Interviewer: How does a nanobody grip a surface that mixes acidic and basic side chains with small greasy patches and exposed backbone? That is the problem posed by this site on a DUF3368 domain-containing protein.

The target sequence: MSYVFDSSSLIYLGKLRILDKVAKLEGRKFIPDSVYKEVVVKGFERKEPEAKYIDELIKKKLFAVRKPKTAARDIPFLSKADREVLALSKETESTAIIDELHASSIAEAQGIESHGSIYMLLRLLEKKIISKKETVNYLDRMVGFGFYLSADMYREVLNAIEKMK

The starting nanobody: QVQLVETGGGLVQPGGSLRLSCTASGFTLSTEDVTWYRQAPGKQRELVAVIQDEGDKINYTDSVRGRFTISRDNTKNMVYLQMNSLKPEDTAVYYCNVKDQLSWGQGTQVTVSS

Modelled complex:
């Protein structure tokens, strides 16, 4: 199973400093070229500390920057970066990691498997790379960084963590 | 520190107008895809309007098309949402973001009530 990351997911996982752990999951980890520009290039301009961390992982070849071969058609509300996530996910038969509901709905309509950033935390827990206690801590820190999570969804994630074997 | 701040909300009667402002500090909005979202109590945050960097391409969700206008003022580093012909179903907290990439602000409350 390979993964393609959108900007928001890469930023939040980068703020948590867990992308080196995400790199331990099986499969390739792809970053579309336009997502690299949004997160790393603009992140340096905005002085975001996670930008350097993410760039170092790319230099270590733990995450691969790719430009999709097929130009995605223009879709209302989708940025160039969003369209590249979808195109690259389809080309590489990868799971798209997308936090924004509109983009994830379009991914599903195109037959692209998609999940949010929280799915990456649950995958790390499932593979026992992080403990249940660590997973809850990461979730709370993610919310503390400004990641939006409704009270109902927070409760559902906590239940999923508790039930994980 | 990069930050977005929403202002301009308030209480208004049906058919009224409000102009929301999205102000950036620590970075330049003119080169960003800026999106307005709204969230009513107990509901998911939904897209309202976007103004994209390349060519100032604009999209609106169907429920606001023709009533809301998104625009950009590069001299003030601001993006606006002009809301006309307001309806009770427009009642929500309104947020702006560079899509969903940055930390969400407090938003600005819009209440449309007779």
């Amino acid at each position: 199973m390979s993964y393609v990351f959108d900007s928001s997911s890469l930023i939040y996982l980068g703020k948590l400093r867990i992308l080196d752990k995400v790199a331990k999951l099986e499969g390739r980890k792809f970053i579309p070229d336009s997502v690299y520009k949004e997160v790393v290039v603009k992140g340096f301009e905005r002085k975001e500390p996670e930008a350097k961390y993410i760039d170092e992982l790319i230099k270590k070849k733990l995450f691969a920057v790719r430009k999709p071969k097929t130009a995605a058609r223009d879709i209302p509300f989708l940025s160039k970066a969003d369209r590249e996530v979808l195109a690259l996910s389809k080309e590489t038969e990868s799971t798209a990691i997308i936090d924004e509901l509109h983009a994830s709905s379009i991914a599903e309509a195109q037959g692209i498997e998609s999940h949010g950033s929280i799915y990456m935390l649950l995958r790390l827990l499932e593979k026992k790379i992080i403990s249940k206690k660590e997973t809850v801590n990461y979730l709370d820190r993610m919310v503390g960084f400004g990641f939006y999570l409704s009270a109902d969804m927070y409760r559902e994630v906590l239940n999923a963590i508790e039930k994980m074997k | 520190q990069v930050q977005l701040v929403e202002t301009g909300g308030g209480l208004v009667q049906p058919g009224g107008s409000l102009r929301l402002s999205c102000t950036a500090s620590g970075f330049t909005l003119s080169t960003e895809d800026v999106t307005w979202y709204r969230q009513a109590p107990g509901k998911q945050r939904e897209l309202v309007a976007v103004i994209q960097d390349e060519g100032d391409k604009i999209n609106y969700t169907d429920s606001v098309r023709g009533r809301f206008t998104i625009s950009r003022d590069n001299t003030k580093n601001m993006v606006y949402l002009q809301m006309n012909s307001l309806k009770p179903e427009d009642t929500a907290v309104y947020y702006c973001n560079v899509k969903d990439q940055l930390s969400w602000g407090q938003g600005t409350q819009v209440t449309v009530s007779s």

Designer: At the outset, the binder's Glu32 pairs with target Lys42 and Arg46, and its Lys99 with target Glu38 and Asp82. Its Leu47, Val50 and Asn59 gather around target Phe77. Numbering is sequential along each chain, with no antibody scheme. Every structure and binding effect here comes from prediction, and none is measured.

Interviewer: Call the best design so far the parent. How does V50Q/N59R, in CDR2, change binding?

Designer: It erodes predicted binding, so the parent stays. Val50 rests against the target's Phe77, and Asn59 against Pro76 and Phe77. The variant has no reliable placement. Long polar side chains may suit those nonpolar rings poorly, though either swap could be responsible.

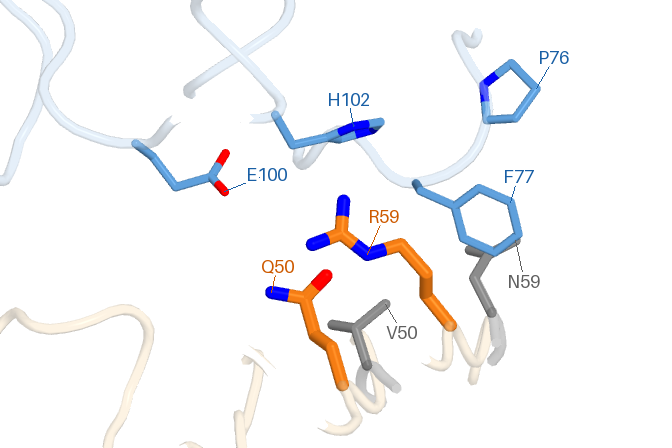
V50Q/N59R near target Pro76, Phe77, Glu100 and His102, with old side chains gray, new ones orange and target residues blue. Dashes in these pictures mark polar contacts in a single prediction; only those that persist from model to model count as bonds in the text.

Interviewer: Is binding lower or higher after F27E/T31D/S103I?

Designer: Much lower, in the prediction. In CDR1, Phe27 grazes target Arg46 and Thr31 makes a backbone hydrogen bond with target Lys42. In CDR3, Ser103 bonds to the backbone of target Phe145. Isoleucine lacks serine's hydroxyl, and the added acids bring no evident rescue despite the basic residues nearby. With no dependable model of the complex, the cause stays open.

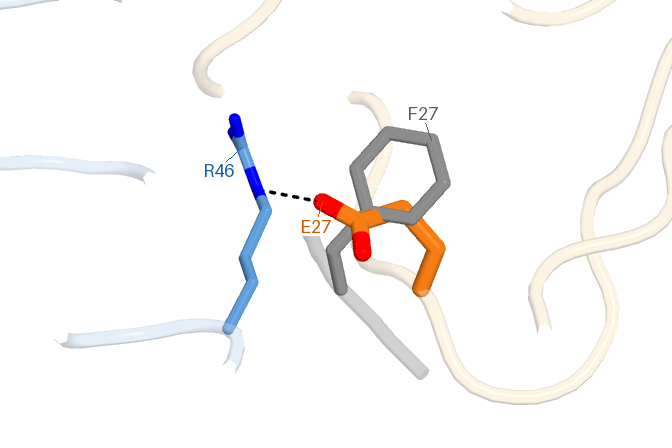
F27E beside target Arg46.

Interviewer: Does D33E/V50W affect how the nanobody binds?

Designer: It seems to: computed binding weakens sharply. Asp33 in CDR1 only brushes target Ser79, while Val50 sits against target Phe77. Both swaps add bulk, and tryptophan may need more room than there is, but the variant's placement is too uncertain to confirm that.

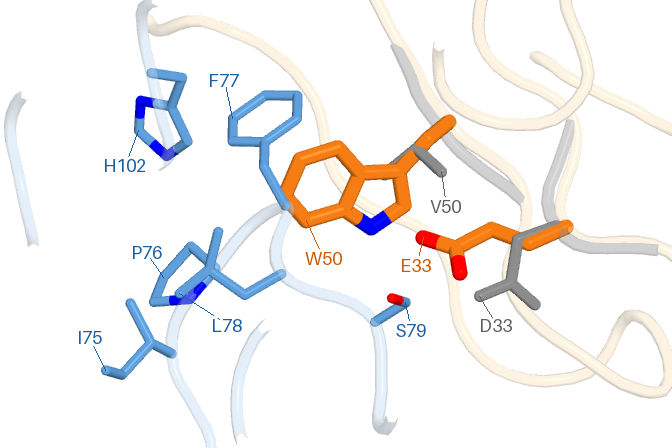
D33E/V50W laid onto the parent's pose, by target Ile75 through Ser79 and His102.

Interviewer: Would F27V/Q52R bind better or worse than the parent?

Designer: Better, by prediction, and it becomes the parent. Gln52 in CDR2 hydrogen-bonds to the backbone of target Leu78. Arginine keeps that bond, adds one to the Ile75 backbone and forms a salt bridge with Asp74, although it also approaches the target's positive Arg83. Its long reach and multiple donors plausibly suit this loop. Val27, like the phenylalanine, hardly meets target Arg46.

The nanobody also shifts. Its Asn59 gains a bond to the target's Phe77 backbone, and its Glu54 settles against Lys80, though near the like-charged Asp74. Packing against target Ser7, His102 and Tyr148 is lost. The contacts point to Arg52, but the swaps are not tested separately.

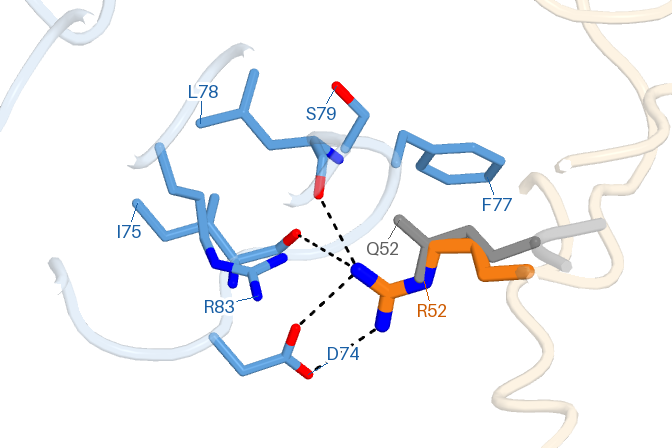
Q52R among target Asp74, Ile75, Phe77, Leu78, Ser79 and Arg83.

Interviewer: What does T31P/L102Y do to binding?

Designer: It badly erodes predicted binding. In the parent, Thr31 bonds through its backbone to target Lys42, and Leu102 in CDR3 lies against target Tyr12 and Lys15. Proline could distort CDR1, and tyrosine could crowd the leucine's spot. No trustworthy complex emerges to decide between them.

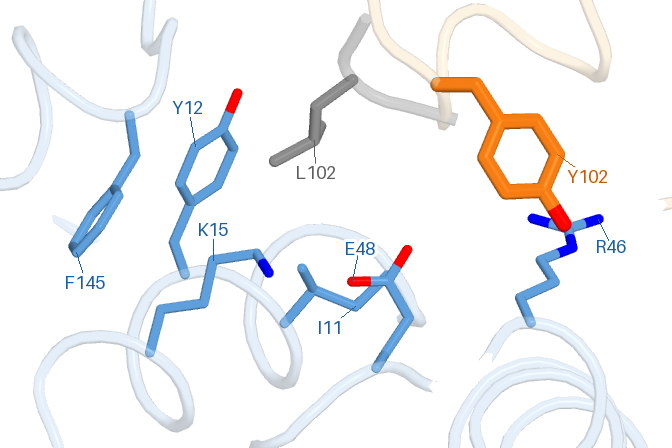
L102Y laid onto the parent's pose, near target Ile11, Tyr12, Lys15 and Phe145.

Interviewer: And with L102M alone, is binding lower or higher?

Designer: Lower, as modelled, so Leu102 stays. Methionine keeps contact with target Tyr12 but trades Lys15 for Ile11. Leucine's branched shape may fit better than a flexible chain, though the contacts alone don't explain the drop.

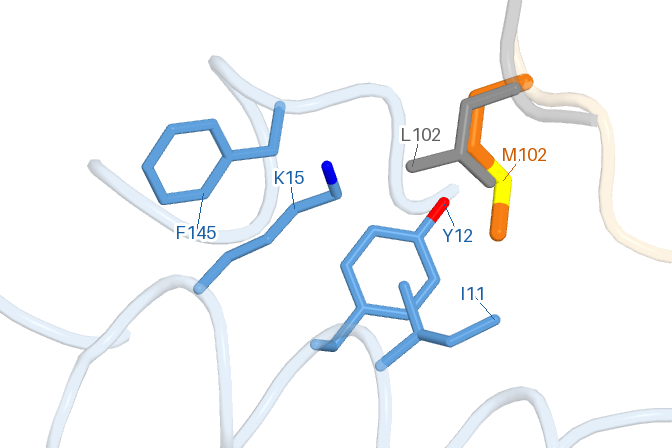
L102M near target Ile11, Tyr12, Lys15 and Phe145.

Interviewer: Tell me whether G26V/V27I/R52P affects binding.

Designer: It appears to: predicted binding falls steeply, and the nanobody finds no settled position. The two CDR1 residues only skim the target around Glu45 and Arg46. Proline at 52, however, cannot make arginine's salt bridge to target Asp74 or its bonds to the loop backbone. That is the likeliest cost, although replacing a flexible glycine could matter too.

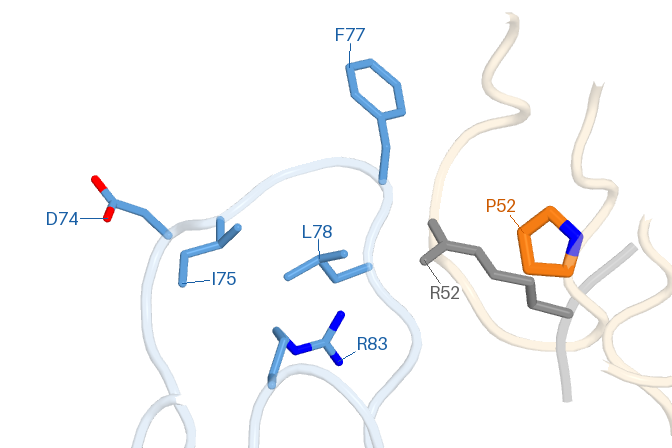
R52P facing target Asp74, Ile75, Phe77, Leu78 and Arg83.

Interviewer: Would E54D/K99R/D100L do better or worse than the parent?

Designer: Better in the prediction, and all three swaps carry forward. The binder's Asp100 in CDR3 touches target Ile11 while holding a negative charge near Glu38. Leucine removes that charge and nestles against Ser7, Ser8, Ile11 and Glu38. Arg99 keeps lysine's salt bridges to target Glu38 and Asp82 and adds a hydrogen bond to Ser79. In CDR2, the shorter Asp54 retains target Lys80 and Arg83 as partners and no longer crowds Asp74.

Relief of two repulsions plus broader packing could explain the gain, though no swap is isolated. It comes despite Lys57 losing its salt bridge to target Asp74, and Leu102 leaving target Tyr12 and Lys15.

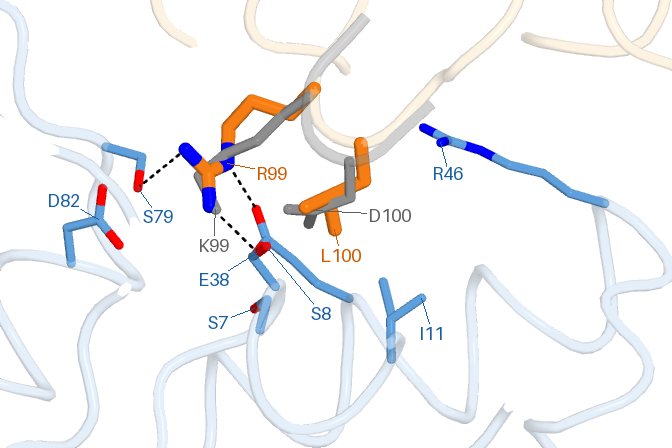
K99R/D100L among target Ser7, Ser8, Ile11, Glu38, Arg46, Ser79 and Asp82.

Interviewer: How does N59W change binding?

Designer: It cuts predicted binding severely. Asn59 both lies against target Pro76 and Phe77 and hydrogen-bonds to the Phe77 backbone. With tryptophan, the complex cannot be modelled with confidence. This swap stands alone, so the loss belongs to position 59, probably because a large ring cannot reproduce the small amide's fit and bond.

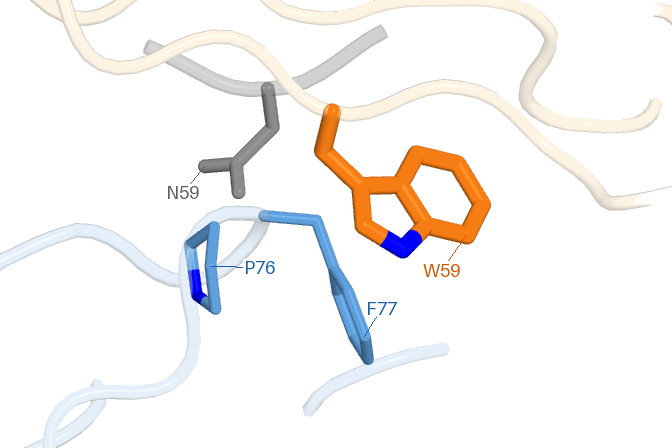
N59W beside target Pro76 and Phe77.

Interviewer: Is binding lower or higher after R52Q/L100D?

Designer: Far lower, as computed, with no reliable arrangement. Glutamine cannot form Arg52's salt bridge with target Asp74, and aspartate returns an acid to where Leu100 packs beside target Glu38. Both swaps restore starting residues, which supports the idea that at least one of Arg52 and Leu100 matters greatly to this parent.

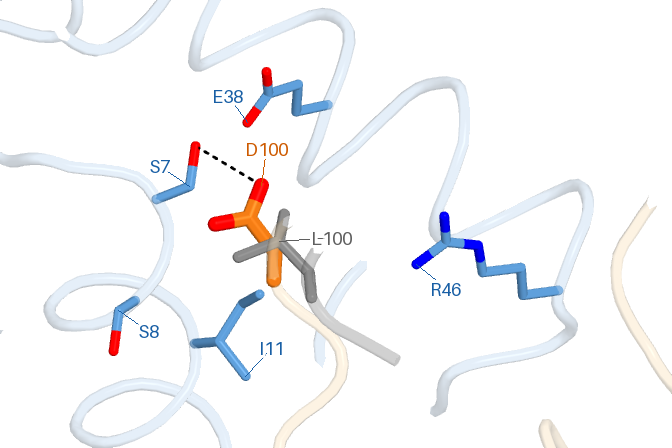
L100D near target Ser7, Ser8, Ile11, Glu38 and Arg46.

Interviewer: Does D53E affect binding?

Designer: It seems to: predicted binding improves, and this is the new parent. Asp53 in CDR2 scarcely reaches target Lys42. Glutamate, one methylene longer, forms a salt bridge with it. It also comes near the target's acidic Glu38, but the new pairing apparently outweighs that. The charge is unchanged, so reach is the likely explanation.

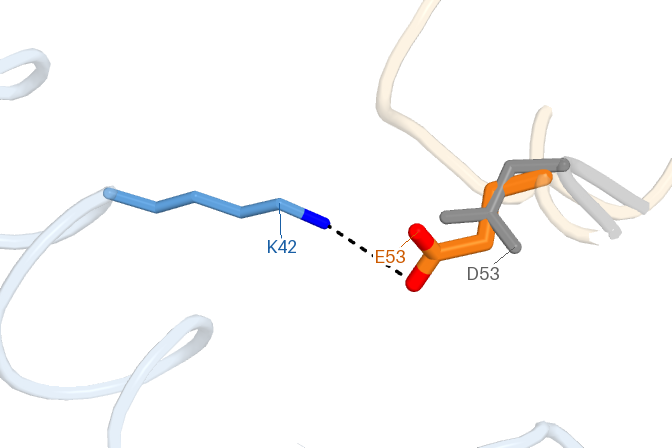
D53E beside target Lys42.

Interviewer: Would E32D/E53Y/L100G bind better or worse?

Designer: Much worse than the parent, in the prediction. Glu32 pairs with target Lys42 and Arg46, and Glu53 with Lys42. These swaps shorten the first acid and remove the second, while glycine strips away Leu100's packing around target Ile11. Any of these might hurt, and the variant's position is too doubtful to apportion the loss.

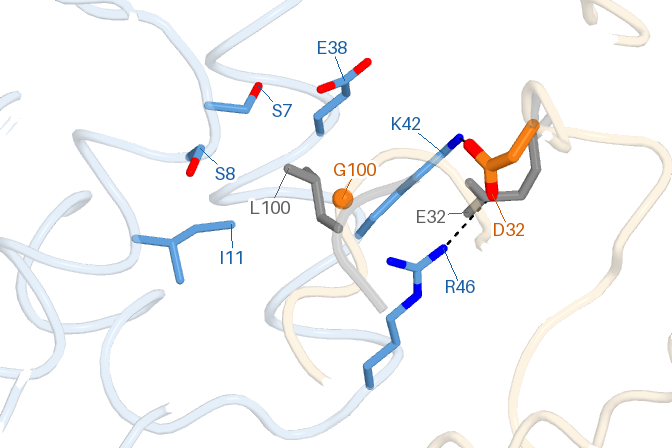
E32D/L100G near target Ser7, Ser8, Ile11, Glu38, Lys42 and Arg46.

Interviewer: What does V50M/D54Y/R99N do?

Designer: It greatly erodes modelled binding. Met50 still meets target Phe77, as valine does. Tyr54 gives up the aspartate's hold on target Lys80 and Arg83 and finds no lasting partner. Asn99 hydrogen-bonds to target Glu38 and keeps the backbone bond to Arg46, but loses both salt bridges and the Ser79 contact. The lost charge pairs probably dominate, even though the binder's Lys57 regains its bridge to target Asp74 and its Leu102 returns to Lys15.

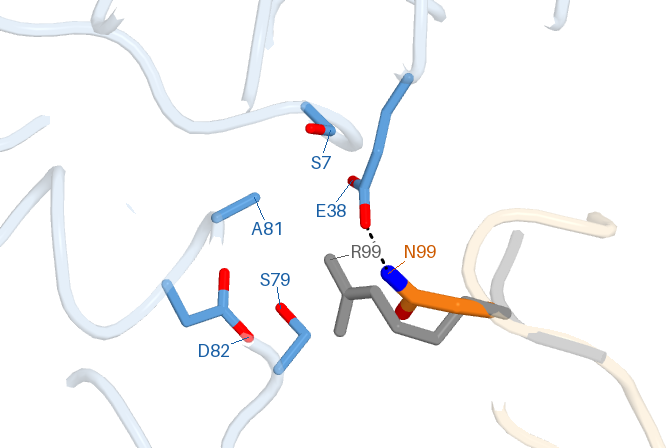
R99N among target Ser7, Glu38, Ser79, Ala81 and Asp82.

Interviewer: Is binding lower or higher with N59V/Q101W?

Designer: Predicted binding is far lower. Val59 still lies against target Pro76 and Phe77, but asparagine's hydrogen bond is gone. In CDR3, Trp101 leans on target Arg46, which glutamine only grazes, and elsewhere Lys57 slips off target Asp74. The missing bond is a plausible cause, though the tryptophan may contribute.

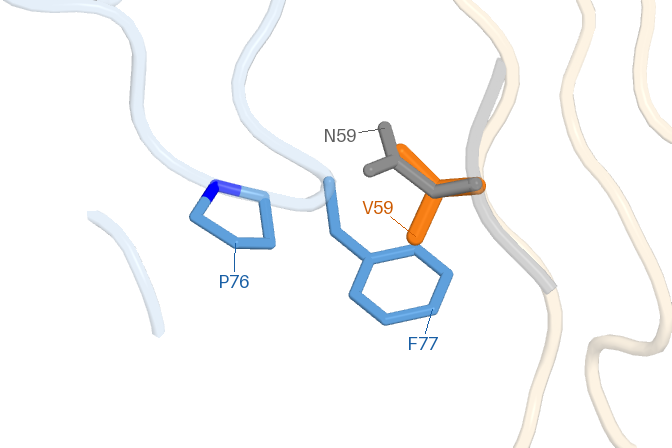
N59V beside target Pro76 and Phe77.

Interviewer: Does D33L/N59V affect binding?

Designer: It seems to: computed binding drops heavily, with no convincing complex. Leucine replaces an aspartate that just brushes target Ser79, and valine again has no side-chain donor for the target's Phe77 backbone. Every replacement of Asn59 belongs to a poorer design, which suggests its small amide matters, though valine is never tested alone.

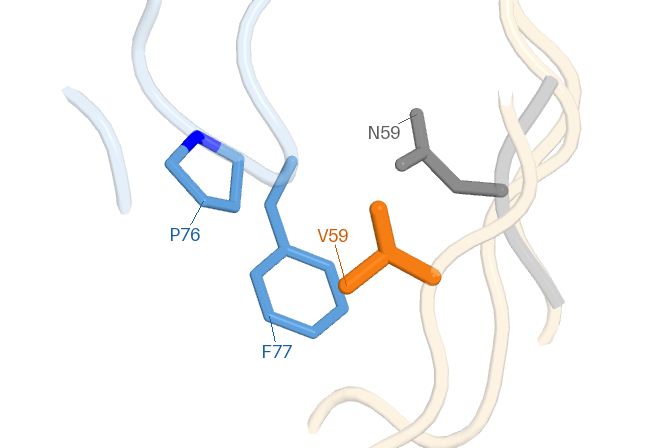
N59V against target Pro76 and Phe77.

Interviewer: Which design comes out best overall?

Designer: The one carrying F27V/Q52R/D53E/E54D/K99R/D100L. It is predicted to bind far better than the start, with a confidently modelled interface.

Its sequence: QVQLVETGGGLVQPGGSLRLSCTASGVTLSTEDVTWYRQAPGKQRELVAVIREDGDKINYTDSVRGRFTISRDNTKNMVYLQMNSLKPEDTAVYYCNVRLQLSWGQGTQVTVSS

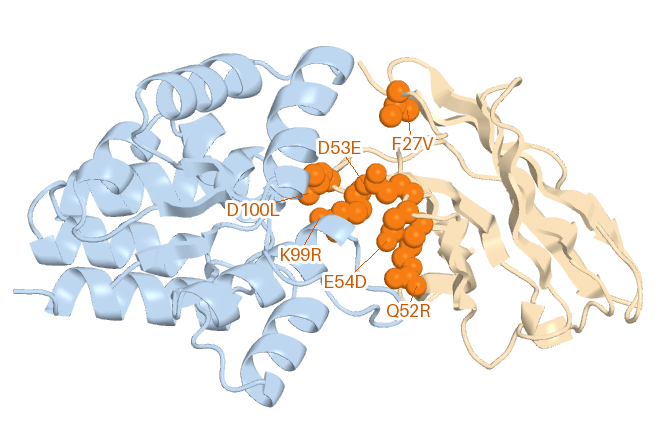
The whole final complex, with the target pale blue, the binder pale orange and side chains that differ from the start as orange spheres.

Interviewer: So what does this target want from a binder?

Designer: The predictions favor charges with the right reach. On the binder, that means Glu32 and Glu53 for target Lys42, with Glu32 also serving Arg46, and Asp54 for Lys80 and Arg83. It means Arg99 for target Glu38 and Asp82, and Arg52 for Asp74 and the neighboring backbone. Around target Phe77, they favor Leu47 and the compact Val50, with Asn59 supplying a hydrogen bond. The patch at target Ile11 suits an uncharged, hydrophobic Leu100, and leucine is preferred to methionine at 102.

They disfavor tryptophan at 59. Less certainly, because these swaps come in combinations, they argue against an acid or glycine at 100, bulky or polar residues at 50, proline at 31 or 52, and neutral replacements for the charge-paired residues.